Interviewer: How does a binder grip a surface where greasy side chains lie beside polar groups and exposed loop backbone? That is the problem at this site on an ester cyclase from the Rhizobium/Agrobacterium group.

The target sequence is: MSDHKKAIVRKLIEEVQVGGNYAVFDALMHPDFIDHTPTPGFAPDRDSVRAFYRAFHASFSEPVCEIDFQTAEGDLVTTRKVYSVTHTGAFNGIPPTGRRITFDVIDVLKIEGEFITAHWGILNLMKIVAQIS

The starting design, an 86-residue minibinder, is: SKKIFSKKQIDDALDDLAKAIKDGFAAGKPFNEIEGDVFQVMVKKVRKYGPDFVNASDQLVARGREKFKDDPKLLETFLDIMGAFQ

Predicted complex (target, then binder):
């Protein structure tokens, strides 16, 4: 049961966040999905998270994600992970630098059946800005 | 190692941060849009003053508490947003 929920989270990370496969995003993310900690400037709904992913992929290329650990309790999967990306497009008005940067994420995804229905996360965007400034 | 920014640099940033929040209130913007506008101000200040400005949050909060003390709605919103950027 918990292995299935962890696998859904790993599929989102590997196929969508790393692999850029938005058909998989559309299959995994419930239409009523809510992000409880939306990125500054983005609304909490599924379409807004999809738009953020596309904006991020437009700014950064060659993403790699190393999952440090995952835990599960009920419907909730907590993941601690480190992303590495290359700054190849404009990000919030900052022109591409070509730099390889890393950033940490801790987030929680709620899994109901085969769908992701909610997100809570911690990401320090200003630390990303510092690396490309 | 933590760079100290001048009062003029901190006040320049606080003036623009306050303007973004107040303009958002006047336009009826939801919190996430105001937060986005504040983030964009911070990006501009980092580009203006250098990457170490991301570490100016303690100076910004300390000075902002004093500068905004007579505007409770502004102060509360400023502190909520700056807490998220820590």
């Amino acid at each position: 049961m918990s292995d299935h929920k962890k696998a859904i989270v790993r599929k989102l990370i590997e196929e969508v966040q790393v692999g850029g496969n938005y058909a998989v995003f559309d299959a995994l993310m419930h239409p009523d999905f809510i992000d409880h900690t939306p990125t500054p400037g983005f609304a909490p709904d599924r379409d807004s998270v999809r738009a953020f992913y596309r904006a991020f992929h437009a700014s950064f290329s060659e993403p790699v994600c190393e999952i440090d650990f995952q835990t599960a309790e009920g419907d909730l999967v907590t993941t601690r992970k480190v992303y590495s990306v290359t700054h190849t497009g404009a990000f919030n008005g900052i022109p591409p630098t070509g730099r390889r940067i890393t950033f940490d994420v801790i987030d929680v995804l709620k899994i109901e059946g085969e769908f992701i229905t909610a997100h809570w996360g911690i990401l320090n965007l200003m630390k990303i800005v510092a690396q490309i400034s | 190692s933590k760079k100290i920014f001048s009062k003029k640099q901190i006040d320049d940033a606080l003036d623009d941060l306050a303007k973004a929040i107040k303009d958002g209130f006047a336009a009826g913007k939801p919190f996430n849009e105001i937060e986005g506008d504040v983030f964009q101000v911070m990006v501009k200040k980092v580009r203006k003053y250098g990457p170490d400005f991301v570490n100016a949050s303690d100076q910004l909060v300390a000075r902002g508490r004093e500068k905004f003390k007579d505007d409770p709605k502004l102060l509360e919103t400023f502190l909520d947003i700056m807490g998220a950027f820590q």

Designer: The structures are computed models, so every effect on binding is a prediction, not a measurement.

Interviewer: The first trial is V43S, in the binder's second helix, where valine rests against target I94 and V129. Is this a better binder than the start?

Designer: No, it is predicted to be a far poorer one. No reliable bound arrangement emerges. Serine is small and polar, so it probably cannot cover those two hydrophobic side chains.

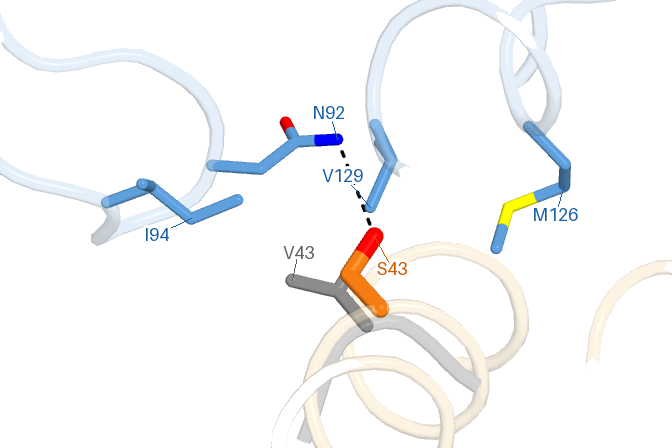
V43S near target N92, I94, M126 and V129, with the old side chain gray, the new one orange and target residues blue. In every panel, a dashed line is a polar contact in that particular model; the text counts only contacts that most of the models share.

Interviewer: Next come V46T and Q86N. Binder V46 touches target V129, and the binder's terminal Q86 has a backbone hydrogen bond to target N124. Is affinity enhanced?

Designer: No, predicted affinity is comparable, so the start remains the current lead. Threonine, shaped much like valine, still meets V129. N86 makes no lasting contact, suggesting that the terminal bond is dispensable.

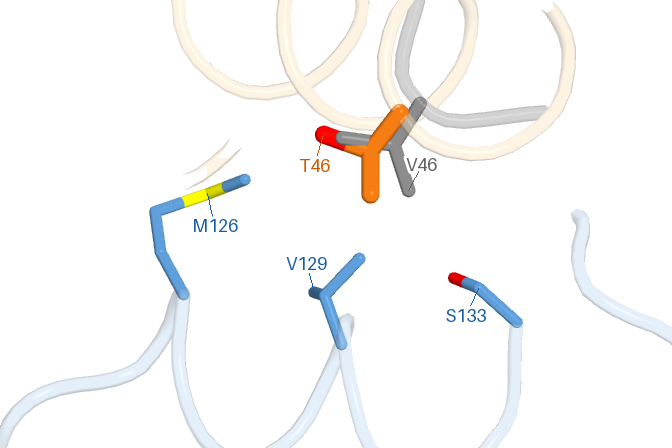
V46T beside target M126, V129 and S133.

Interviewer: F39I changes a second-helix ring that touches target P40, N92, L125, M126 and V129. Stronger or weaker?

Designer: Weaker, in the prediction, and the binder's placement becomes uncertain. A shorter, branched side chain probably cannot span the target's loops and helix as the ring does.

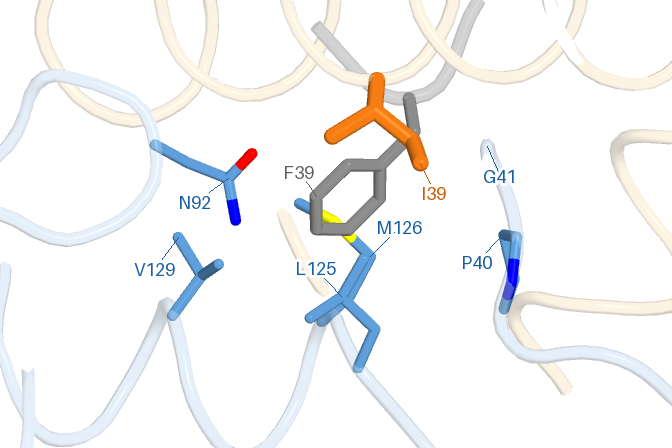
F39I among target P40, N92, L125, M126 and V129.

Interviewer: Binder M42 lies against target M126, and P51, in the binder's third helix, against target A130. If we make M42W and P51H, do we lose affinity?

Designer: Yes, predicted affinity falls. There is no dependable model of the complex to inspect. Either larger side chain could crowd the target helix, but their effects cannot be separated.

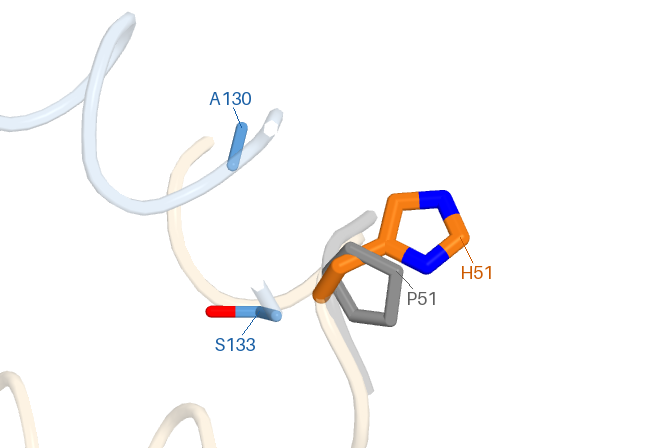
P51H near target A130 and S133.

Interviewer: Now take G36F with M42F, both in the second helix. The glycine just grazes target P40 and G41, while the methionine meets target M126. Does the binder hold on as well as before?

Designer: No, it is expected to hold on far less well, again without a clear placement. The rings may need more room than the interface offers, though either could be responsible.

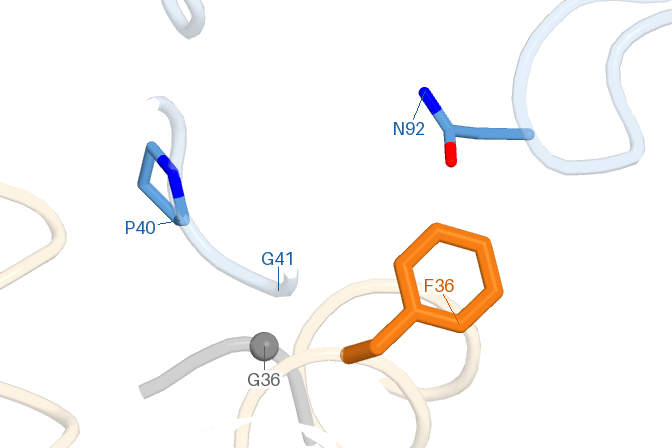
G36F facing target P40, G41 and N92.

Interviewer: E35A replaces a second-helix glutamate lying against target P40. Is that favourable for binding?

Designer: Yes, it is predicted to be favourable, and this becomes the current lead. Alanine keeps the P40 contact, although binder Q86 loses its bond to target N124. A methyl group probably suits the nonpolar proline ring without the cost of partly burying a charge.

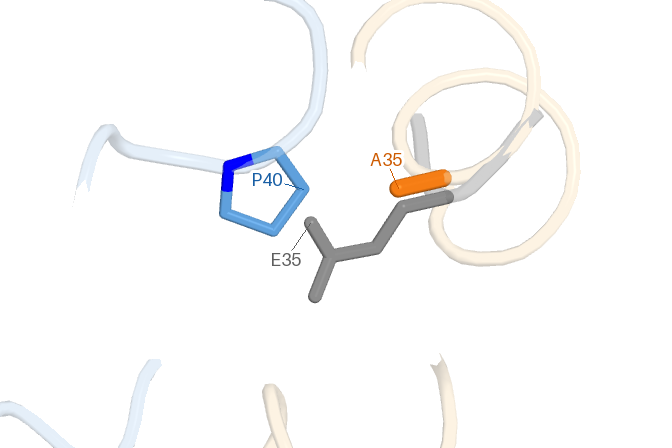
E35A beside target P40.

Interviewer: On that lead, consider V43L and Q86M. The valine contacts target I94 and V129, and the glutamine now only brushes target I122. Is this a better binder?

Designer: No, the prediction is a poorer one. L43 keeps V129 but trades I94 for target N92, while M86 touches target M126 and makes a backbone hydrogen bond to N124. Binder Q40 and V46 lose their packing against N92 and V129, so leucine may disturb its neighbours, though neither edit is isolated.

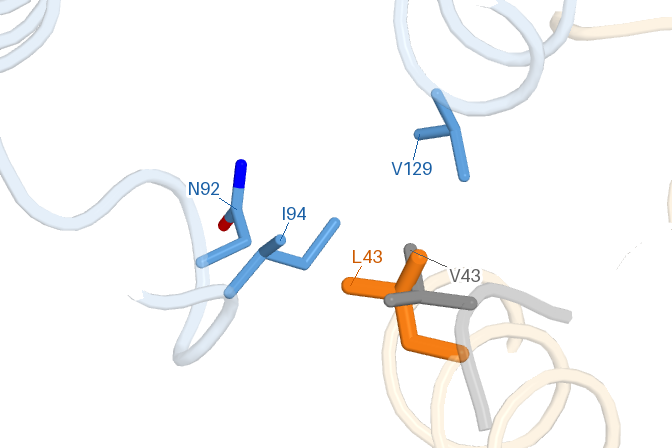
V43L among target N92, I94 and V129.

Interviewer: F85L alters the fourth helix, where phenylalanine leans on target P40. Does it enhance affinity?

Designer: Yes, computed affinity is enhanced, and F85L joins E35A in the current lead. Leucine also touches P40, so the contacts do not explain the gain. It may simply fit more easily.

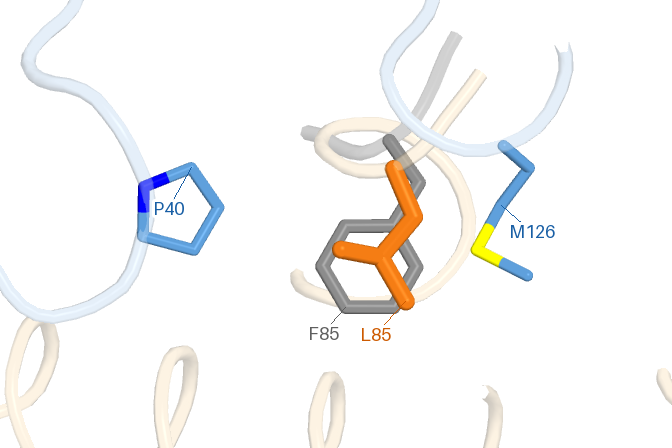
F85L near target P40 and M126.

Interviewer: G36F is now paired with V46M. The glycine skims target P40 and G41, and the valine sits against target V129. Stronger or weaker?

Designer: Much weaker, as modelled. F36 presses against P40 and G41, and M46 reaches target M126, V129 and A130. However, binder Q40 no longer packs against target N92, nor binder L85 against P40. The added bulk may prop the surfaces apart.

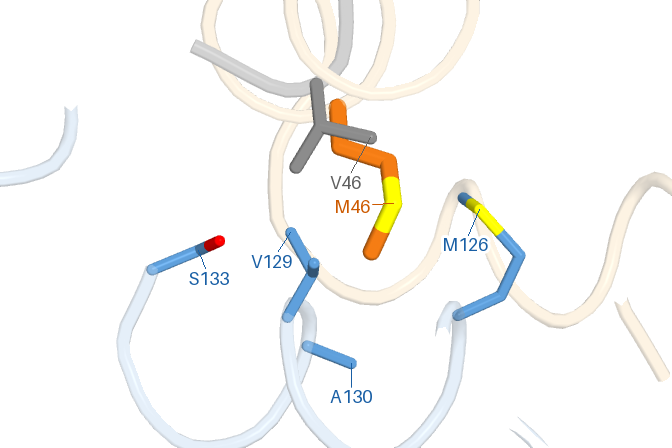
V46M beside target M126, V129, A130 and S133.

Interviewer: Binder F39 currently contacts target N92, L125, M126 and V129, sharing V129 with binder V46. Do F39L and V46A cost affinity?

Designer: Yes, predicted affinity falls sharply. L39 retains only N92 and L125, and A46 hardly reaches the target. Shrinking both probably uncovers the hydrophobic face of the target helix. New contacts from binder N32 to target F42 and binder V54 to V129 do not compensate.

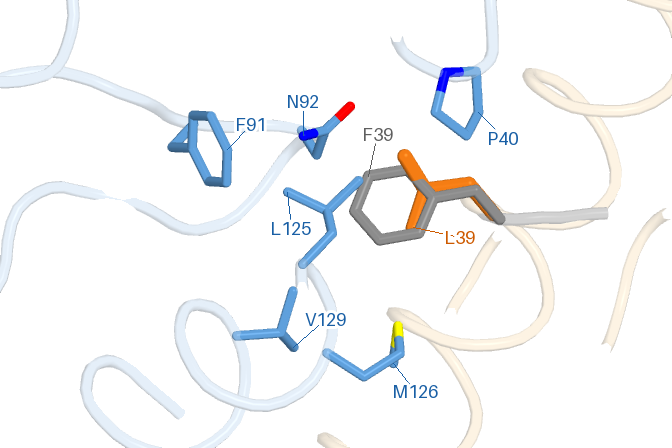
F39L among target F91, N92, L125, M126 and V129.

Interviewer: K73E reverses a charge in the fourth helix, at a lysine with no persistent target contact. Does the binder still hold on as well?

Designer: Yes, just as well in the prediction, and the current lead stays. Glutamate makes no lasting contact either, which probably explains the indifference.

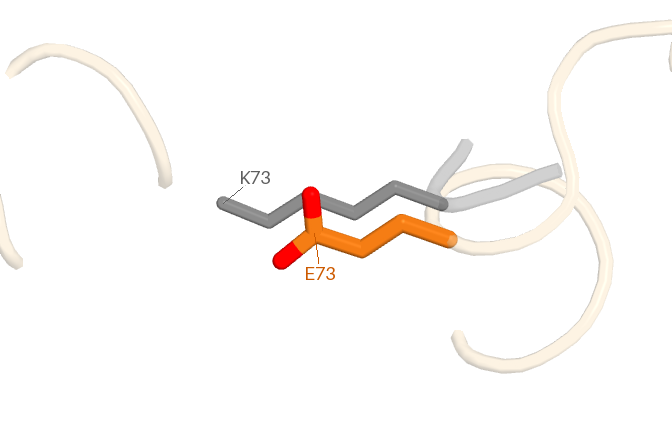
K73E, with no target residue close enough to be drawn.

Interviewer: Consider N32Y and Q40N, in the second helix. N32 touches target P38 and hydrogen-bonds to the backbone of G41 and F42. Q40 both touches and hydrogen-bonds to target N92. Is the pair favourable?

Designer: Yes, it is predicted to be, and both edits enter the current lead. Y32 keeps the backbone-to-backbone bond with G41 and lies against target F42 and A43, while N40 keeps the N92 bond. Binder F39 gains target F91, and binder L85 gains target M126 and a backbone bond with L125. The ring may cover the loop better, but either edit could drive the gain.

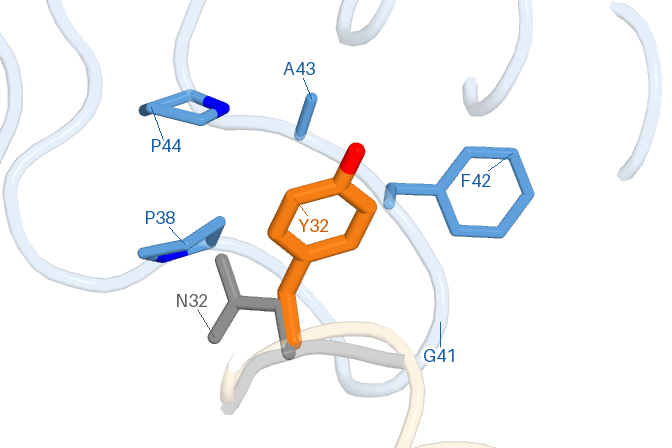
N32Y along target P38, G41, F42, A43 and P44.

Interviewer: G36Y comes alone, at the glycine that lightly touches target P40 and G41. Is it a better binder?

Designer: No, it is predicted to be far poorer. Tyrosine contacts both residues, and binder Y32 adds packing against G41, but binder L85 loses its packing against target P40 and M126. A ring here probably acts as a wedge, which also fits both trials containing G36F.

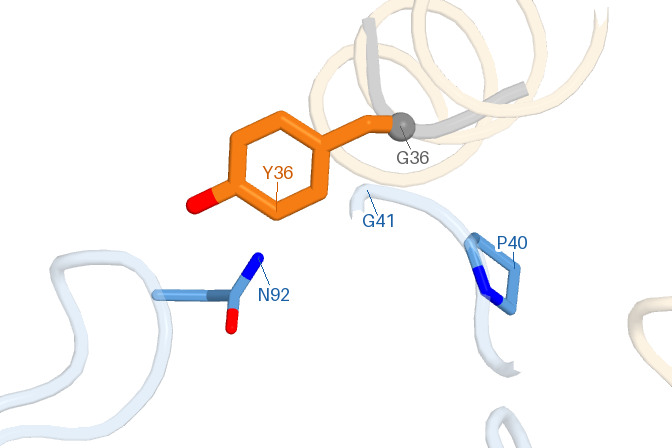
G36Y facing target P40, G41 and N92.

Interviewer: V46A and R47W change second-helix neighbours that touch target V129 and I94, respectively. Is affinity enhanced?

Designer: No, computed affinity is greatly diminished. W47 contacts target I94 and P95, but A46 only grazes V129 and S133. Binder L85 loses its packing and backbone bond with target M126, although binder Y32 and V54 gain contacts. Both trials containing V46A fare badly, which casts suspicion on alanine without isolating it.

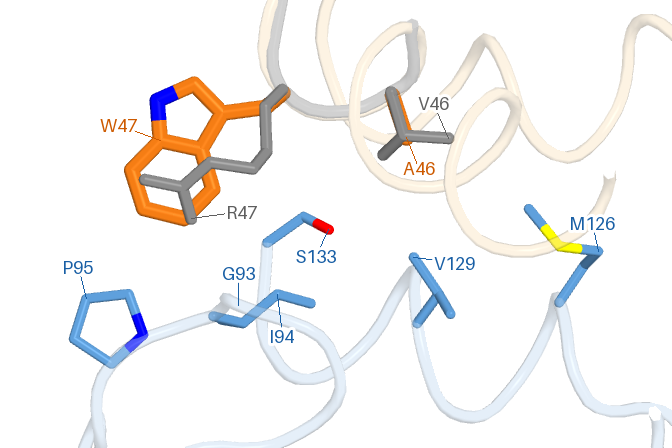
R47W and V46A near target I94, P95, M126, V129 and S133.

Interviewer: Next are Y32H and R47T. The tyrosine bonds to target G41 and covers F42 and A43, while the arginine meets target I94. Stronger or weaker?

Designer: Neither; predicted binding is about equal, so the current lead stands. H32 keeps the backbone bond and lies against G41, F42 and A43, while T47 has no stable contact. Another ring apparently serves at 32, and the arginine seems expendable.

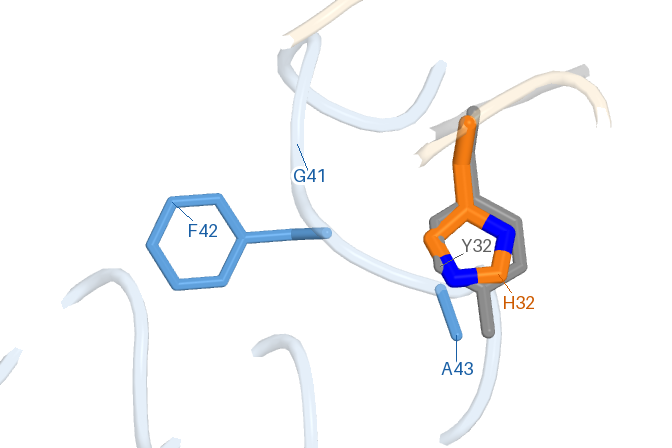
Y32H beside target G41, F42 and A43.

Interviewer: R47Q replaces that same arginine against target I94, and V54A shortens a third-helix valine touching target M126 and A130. Do we lose affinity with the pair?

Designer: No, we are predicted to gain it, and both edits pass into the current lead. Q47 only brushes target G93 and I94, while A54 keeps both of valine's partners. Alanine might let the helices settle closer, but the contacts offer no clear explanation, and neither edit alone can take credit.

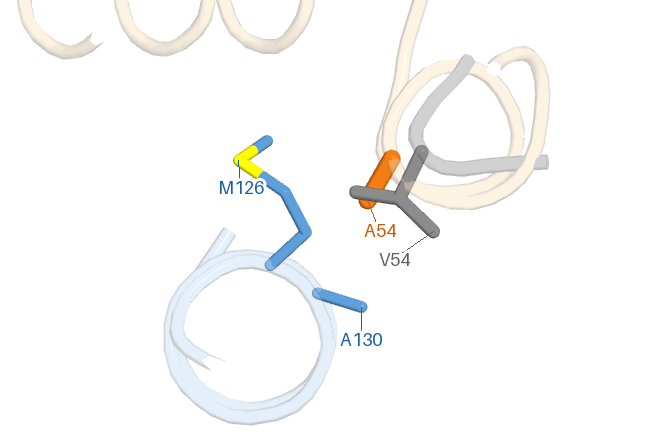
V54A facing target M126 and A130.

Interviewer: F39Y adds a hydroxyl to the ring nestled among target F91, N92, L125, M126 and V129. Does the binder hold on as well?

Designer: No, it is expected to hold on less well. Y39 hydrogen-bonds to N92 but loses F91. Binder N40 loses its own N92 bond, and binder L85 its backbone bonds with L125 and M126. The hydroxyl seems to compete for an already satisfied partner and shift the fit.

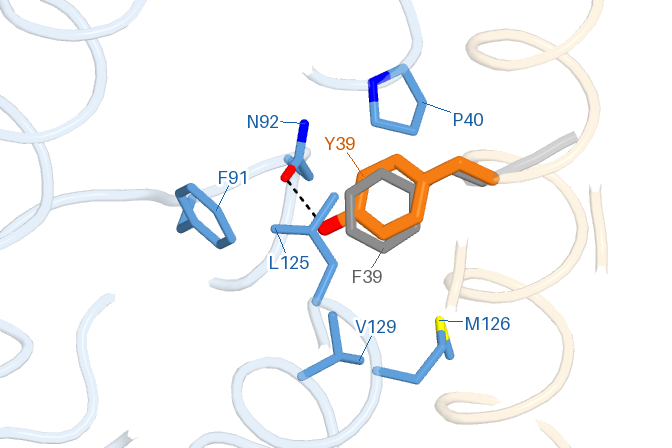
F39Y among target F91, N92, L125, M126 and V129.

Interviewer: Q86E puts an acidic side chain on the binder's terminal residue, which scarcely touches target L123 and N124. Is that favourable?

Designer: It is predicted to be neutral, so the current lead is unchanged. Glutamate makes the same glancing contacts and probably stays mostly in water.

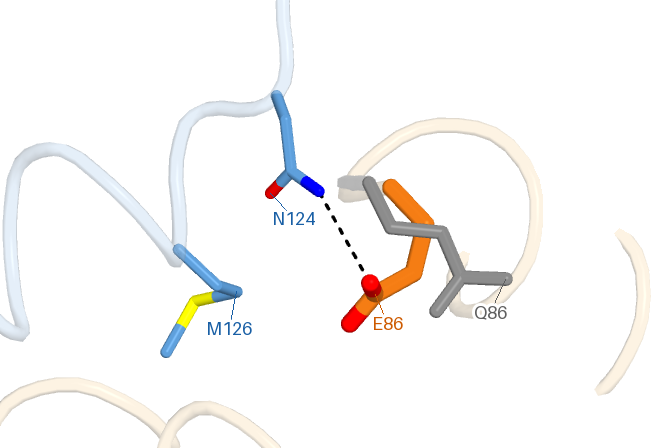
Q86E near target N124 and M126.

Interviewer: Which design ranks best overall?

Designer: The one carrying N32Y, E35A, Q40N, R47Q, V54A and F85L. It is predicted to bind far better than the start, and its interface is modelled with confidence.

Its sequence is: SKKIFSKKQIDDALDDLAKAIKDGFAAGKPFYEIAGDVFNVMVKKVQKYGPDFANASDQLVARGREKFKDDPKLLETFLDIMGALQ

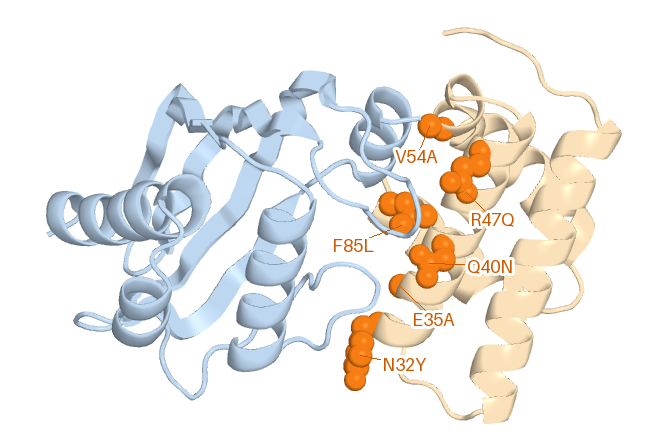
The final complex, with the target pale blue, the binder pale orange and side chains that differ from the start as orange spheres.

Interviewer: What does this target want from a binder?

Designer: The predictions favour a closely fitted hydrophobic centre. Binder F39 bridges target F91 and N92 to the helix bearing L125, M126 and V129. Around it, binder M42 covers M126, and valines at 43 and 46 cover V129, with threonine apparently tolerated at 46.

Along the target loop from P40 to P44, they favour alanine at binder position 35 and leucine at 85, whose backbone also bonds to target L125 and M126. A ring at 32, asparagine at 40 bonding to target N92, and alanine at 54 also suit the models, though that evidence comes from paired edits.

They disfavour rings in place of binder G36, serine at 43, and isoleucine or tyrosine at 39. Paired edits also caution against rings at 42, leucine at 39 or 43, and alanine or methionine at 46. Extra contacts are not expected to help when making them dislodges the neighbours.